# A minibinder against ribonuclease P protein component 1

The starting design is a 91-residue minibinder that rests helices 1 and 4 against ribonuclease P protein component 1 from Thermoplasma volcanium. All structures here are predicted, and effects on binding are computed from their interfaces rather than measured.

Target: MIYISEFIGRHVEVIQSSNRYDVGISGQVSFETKNTFEITKGTGKVIVPKEGRIFTFDGKFKVDGSLINYRPEDRLREYRKILKKLGGN

Starting design: SEAEVRAERRGILVRQSAAVAKHLRQHGDGEGRRLASEFERLANDPNPDFRAVARVIERFRRYFLALPEGQQPRMELRRLRILQAFMEELQ

The two are predicted to dock like this:
């Protein structure tokens, strides 16, 4: 169900990435666009694309970033499409 | 399942309501503080009436969008859009 939730404010870590320099980036999601997360840790922040990355949220939810290329509000509106993809259509 | 979707969406309402209330307590004027109280009530209500929820979200929309642009943080605008999408799906 995490795939249909909001991510702002959750703890996030990049655990796999097509860009190896992104692996290990962690912090709090401070903003989300269709294609990116803004991750803040201390005084630093980075913008990380969703595509091609695997994230963990709150230390337990593993998410394929390629399946969540939506603005948060659009993800809520189109959650049935996301659930269908996860159900192996 | 349908029950799991409903629980997740309820979690979204609770979290976003609490966050908006916190912002309005820290930065709002008199109407902002009244809205903060309404959002706190929504965050603590185990079974809120959806019409009451929609009314509070609409009051926040009018209030927030009437503020000068420099007083409309992108985070709270995003939260407003999340709350609006939430209500559209309930109808």
């Amino acid at each position: 169900m995490i795939y249909i939730s909001e991510f702002i404010g959750r703890h996030v870590e990049v655990i796999q990435s097509s860009n190896r320099y992104d692996v290990g980036i962690s912090g709090q999601v401070s903003f989300e666009t269709k294609n990116t997360f803004e991750i803040t840790k201390g005084t630093g922040k980075v913008i990380v694309p969703k595509e091609g990355r695997i994230f963990t949220f709150d230390g337990k939810f593993k998410v394929d970033g390629s399946l969540i290329n939506y603005r948060p509000e659009d993800r809520l509106r189109e959650y049935r499409k996301i659930l269908k993809k996860l159900g192996g259509n | 399942s349908e029950a799991e979707v409903r629980a997740e969406r309820r979690g979204i309402l609770v979290r976003q309501s609490a966050a908006v209330a916190k912002h309005l307590r820290q930065h709002g004027d008199g109407e902002g503080r009244r809205l903060a109280s309404e959002f706190e009530r929504l965050a603590n209500d185990p079974n809120p009436d959806f019409r009451a929820v929609a009314r509070v979200i609409e009051r926040f929309r009018r209030y927030f969008l009437a503020l000068p642009e420099g007083q409309q943080p992108r985070m709270e605008l995003r939260r407003l859009r999340i709350l609006q999408a939430f209500m559209e799906e309930l109808q």

Binder helix 1 follows the target's N-terminal loop, covering M1 and I4 and making polar contacts with S5 and E6. Helix 4 runs from the target's I8 and strand residues S30, F31 and E38 to the target helix bearing P72, E73, L76 and R77.

## The target's N-terminal loop and neighboring strand

Trial 1 combines E4A, E8H and M75E, for a predicted loss. In the starting design, binder E4 and E8 lie against target M1, while binder M75 covers target I8 and S30. The variant has no reliable placement, so its contacts cannot be read, and the start remains the running best.

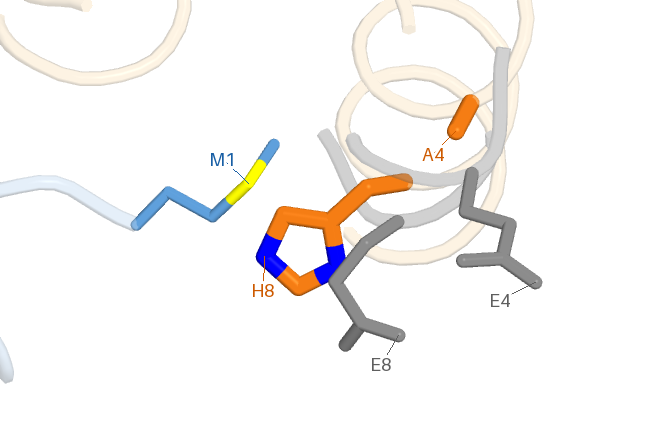
E4A and E8H near target M1, with the old binder overlaid on the new pose, old side chains gray, new ones orange and target residues blue. In every panel, a dashed line is a polar contact in that particular model; the discussion ignores those that don't recur across predictions.

Trial 2, E4A with E8H, is predicted to stabilize the complex. Binder A4 only grazes target M1. H8 keeps the packing on target M1, I4 and S5 and trades a hydrogen bond to S5 for one to the I4 backbone. Removing a negative charge beside target E6 may help, although neither substitution is tested alone. Both enter the running best, and the comparison points to M75E as the liability in trial 1.

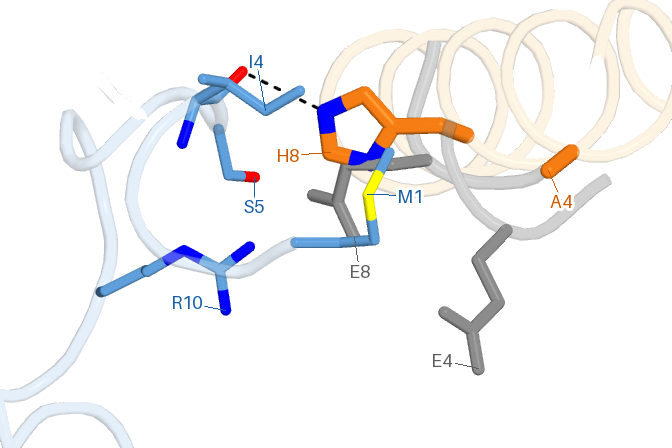
E4A and E8H with target M1, I4, S5 and R10.

Trial 3 makes M75E, F86L and E89V, and the result is a predicted loss. Binder M75 reaches target I8, Q28 and S30, whereas E75 keeps only I8. Binder F86 lies against target E6 and L76, but the smaller leucine hardly reaches L76, and V89 adds only glancing contact. Thinner packing may explain the loss, and the set is dropped.

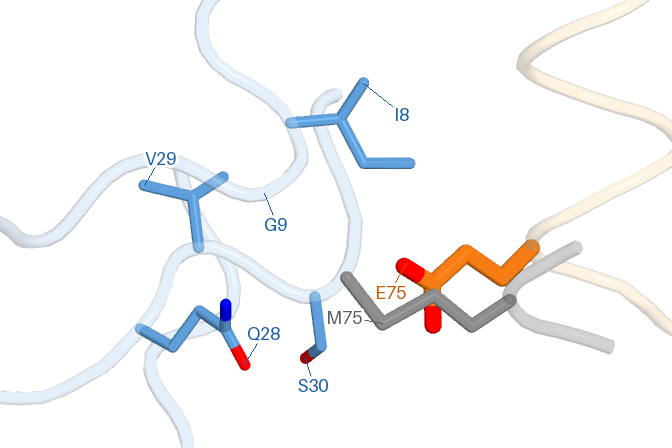
M75E with target I8, Q28 and S30.

Trial 4, Q16Y, is predicted to destabilize the complex greatly. Binder Q16 hydrogen bonds to target E6 and the backbone of I8, and no dependable pose emerges with tyrosine. A bulky, rigid ring probably cannot reproduce the bonds of the flexible amide.

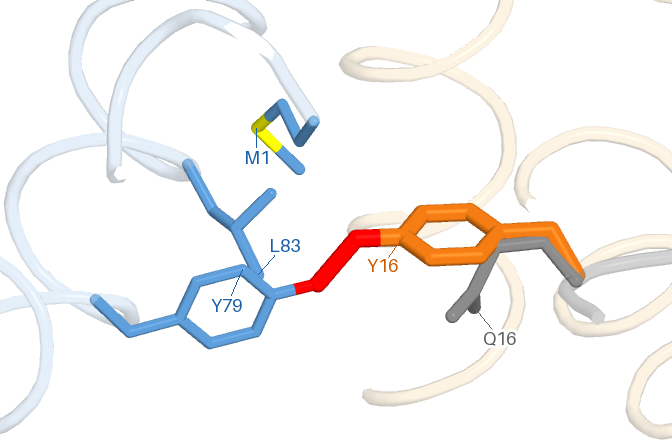
Q16Y with target M1, Y79 and L83, old binder overlaid.

Trial 5 tests M75Q and gives a large predicted loss. Methionine packs against target I8, Q28 and S30, while the glutamine variant cannot be placed with confidence. With the present neighbors, this patch seems to favor a nonpolar side chain over a polar one of similar length.

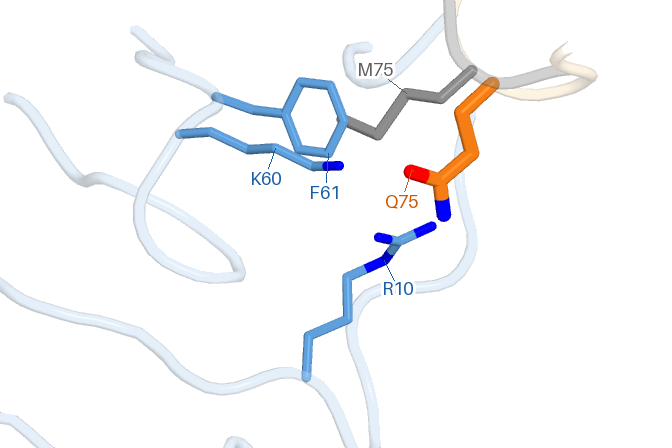
M75Q with target R10, K60 and F61, old binder overlaid.

## Around target F31, E38 and E73

Trial 6 combines M75E, R78L and E89V, for a predicted gain. Binder L78 keeps the packing on target I8 and F31 but gives up arginine's hydrogen bond to the S30 backbone and its salt bridge with E38. Binder R74 takes over that bridge and also meets target F31. Binder V89 contacts target R77, and E75 touches target S30 despite the like charge of E38 nearby.

Trial 3 shares M75E and E89V, so leucine at 78 may supply nonpolar packing that makes methionine dispensable. That trial also alters F86, however, so R78L is not isolated. All three substitutions carry forward.

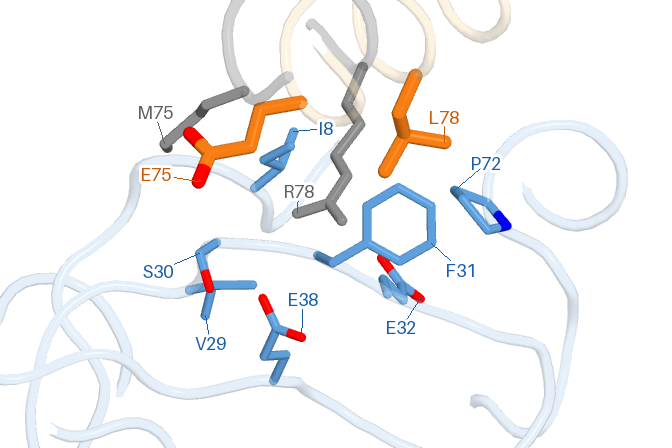
R78L and M75E with target I8, S30, F31, E38 and P72.

Trial 7 pairs I12K with R74N and brings a large predicted loss. In the running best, binder I12 rests on target E6, and R74 engages target F31 and E38. The variant's placement is uncertain. Asparagine is short and cannot form the salt bridge, but the lysine may also contribute.

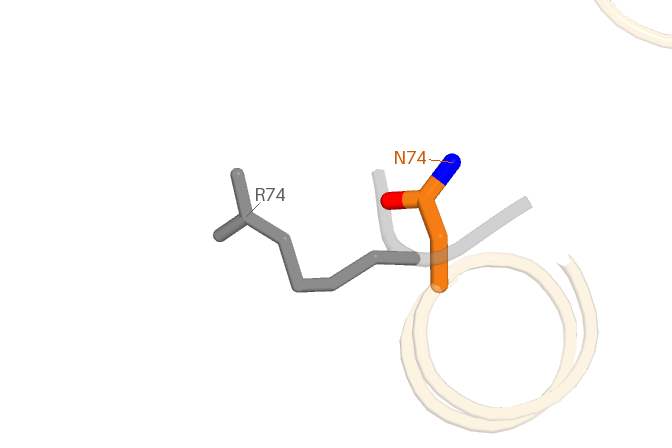
R74N, with the old binder overlaid on the new pose.

Trial 8, R81D, is predicted to destabilize the complex severely. Binder R81 packs against target E73 and forms a salt bridge with it. Aspartate yields no trustworthy pose, plausibly because it turns attraction into repulsion and shortens the side chain's reach.

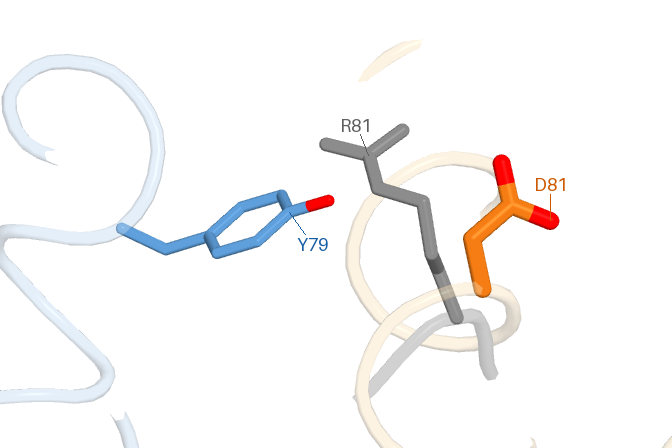
R81D with target Y79, old binder overlaid.

## The acidic sites at target E6 and E38

Trial 9 introduces I12R and F86Y, and the prediction is a probable loss. Binder R12 adds a salt bridge to target E6, and Y86 hydrogen bonds to the same residue while keeping contact with target L76. Meanwhile, binder H8 loses its packing on target M1 and S5 and its bond to the I4 backbone. The new polar contacts may not repay that disruption, and the pair is not kept.

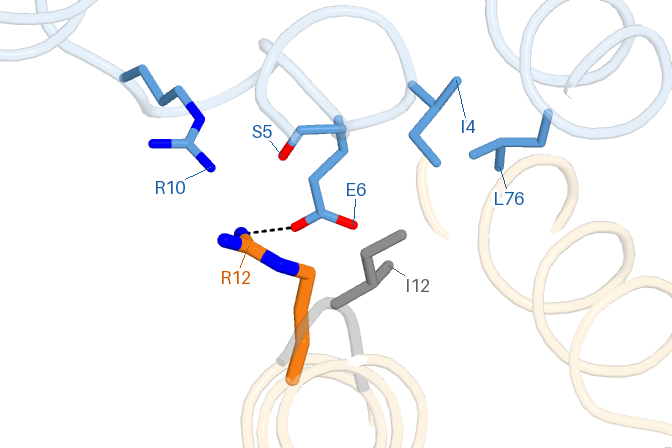
I12R with target I4, S5, E6, R10 and L76.

Trial 10, R74I with E75L, produces a large predicted loss. Leucine removes the binder's negative charge near target E38, but isoleucine removes the salt bridge to that residue. With no reliable pose, it is only an inference that losing arginine outweighs any relief.

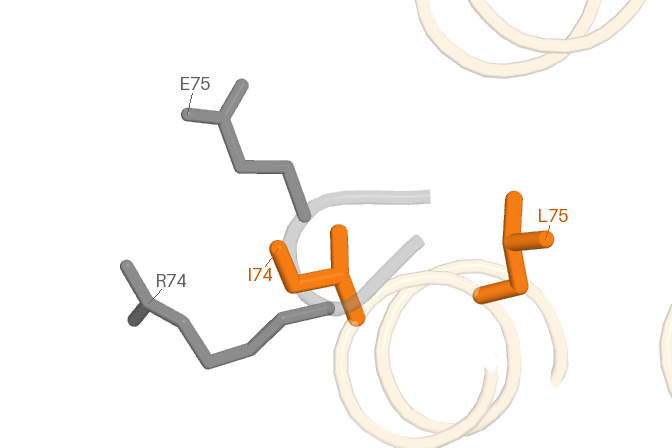
R74I and E75L, with the old binder overlaid on the new pose.

Trial 11 makes V5W, R15H and L78I, which together are predicted to destabilize the complex greatly. Beforehand, binder V5 has no steady contact, R15 bonds to target S5 and E6, and L78 covers target I8 and F31. The new arrangement is uncertain. Histidine is a poor replacement for arginine's reach and charge, but tryptophan's bulk or isoleucine's branching could also be responsible.

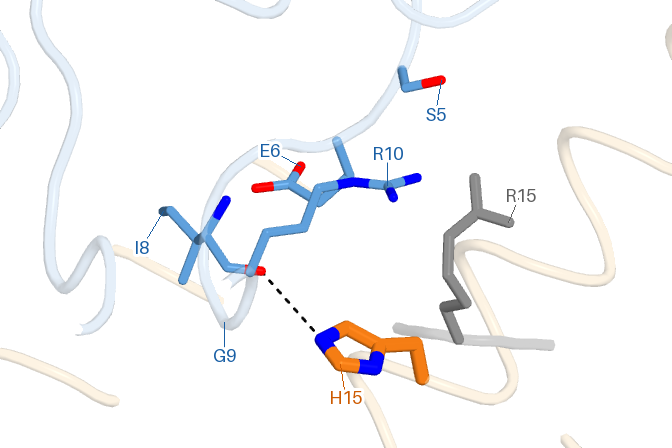
R15H with target S5, E6, I8 and R10.

Trial 12 combines I12N, R74I and E75H, for a large predicted loss. The substitutions replace the binder side chains that contact target E6, F31, E38 and S30, and no convincing pose results. The missing R74 salt bridge is again a candidate cause, though it cannot be separated from the other changes.

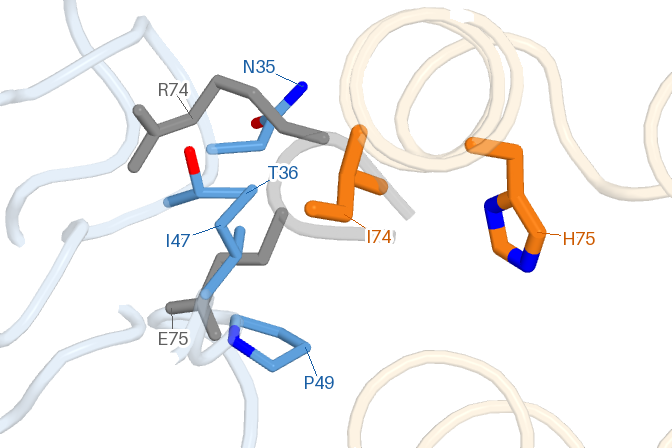
R74I and E75H with target N35, T36, I47 and P49, old binder overlaid.

Trial 13 tests R15D, L78I and I82W, and a large loss is predicted. Aspartate would put a negative charge where binder R15 pairs with target E6, and tryptophan might crowd the space where binder I82 meets target E6 and P72. L78I also reshapes the side chain facing target I8 and F31. The pose is too uncertain to distinguish these explanations.

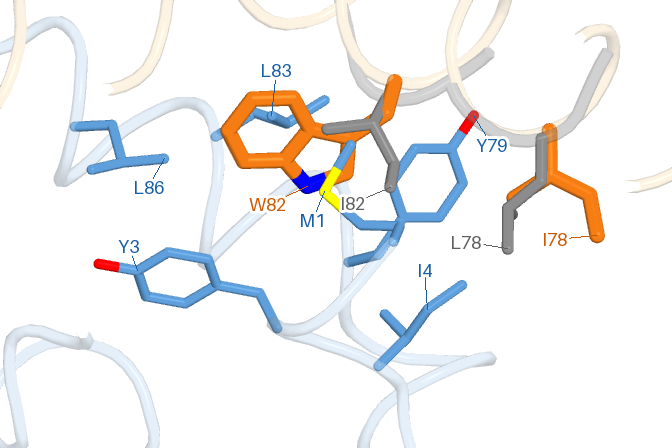
I82W and L78I with target M1, Y3, I4, Y79 and L83, old binder overlaid.

## Binder helix 1 beside target M1, L76 and Y79

Trial 14, H8F, leaves predicted stability essentially unchanged. Phenylalanine covers target M1, I4 and S5 as histidine does, without the hydrogen bond to the I4 backbone. This suggests that ring packing can do the job without that bond. The running best keeps H8.

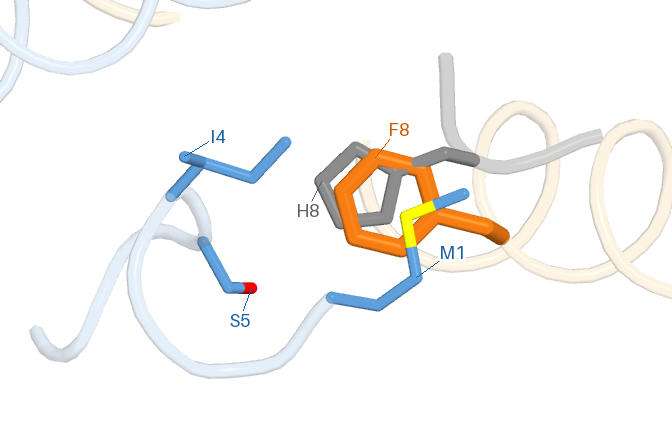
H8F with target M1, I4 and S5.

Trial 15 pairs H8Y with R74Y and is predicted to destabilize the complex sharply. Binder H8 sits on the target's N-terminal loop and R74 pairs with target E38, but the variant has no dependable placement. Since position 8 accepts phenylalanine, suspicion falls on R74Y, although the added hydroxyl at 8 is not tested alone.

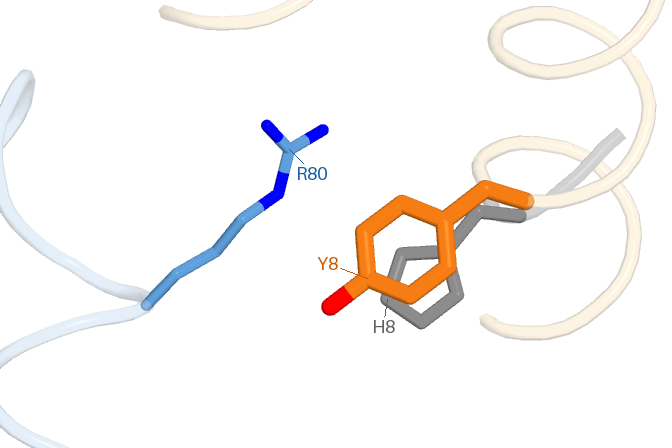
H8Y with target R80, old binder overlaid.

Trial 16 tests R9F and gives a large predicted gain. Binder R9 has no steady partner in the running best, whereas F9 packs against target L76 and Y79. The ring probably buries this hydrophobic patch better than a charged side chain can. Binder V5 and A85 gain contacts, while E75, F86 and V89 lose some. The substitution is kept.

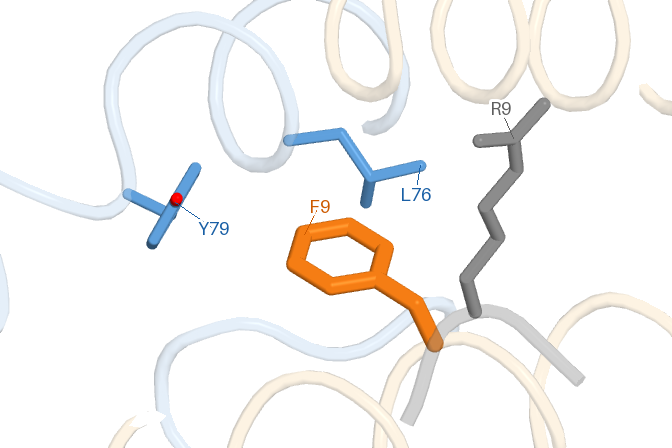
R9F with target L76 and Y79.

## The whole interface

The best design overall comes from trial 16. It carries E4A, E8H, R9F, M75E, R78L and E89V, and shows a large predicted gain over the start.

Final design: SEAAVRAHFRGILVRQSAAVAKHLRQHGDGEGRRLASEFERLANDPNPDFRAVARVIERFRRYFLALPEGQQPREELLRLRILQAFMEVLQ

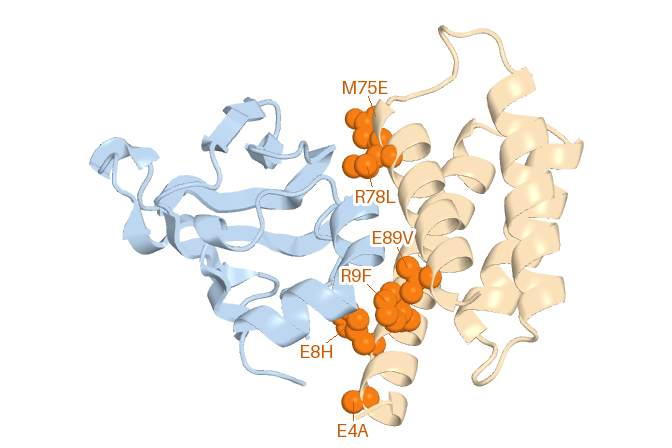
The final complex, with the target pale blue, the binder pale orange and side chains that differ from the start as orange spheres.

The predictions favor nonpolar packing on two target patches: phenylalanine at binder position 9 against L76 and Y79, and leucine at binder position 78 against I8, F31 and P72. Only the first is isolated by a single substitution. Binder position 8 accepts either histidine or phenylalanine over the target's N-terminal loop, while binder I12, I82 and A85 fill out the packing.

Around these patches, the predictions favor long polar side chains facing the target's acidic residues: binder R15 and Q16 at target E6, R74 at target E38, and R81 at target E73. Single substitutions support Q16 and R81, while the evidence for R15 and R74 comes from combined changes.

The predictions disfavor tyrosine at binder position 16, charge reversal at 81, and every tested combination that removes R15 or R74. Position 75 depends on context, with a polar replacement for methionine faring well only alongside L78. Extra polar bonds appear to offer little when existing loop packing is lost with them.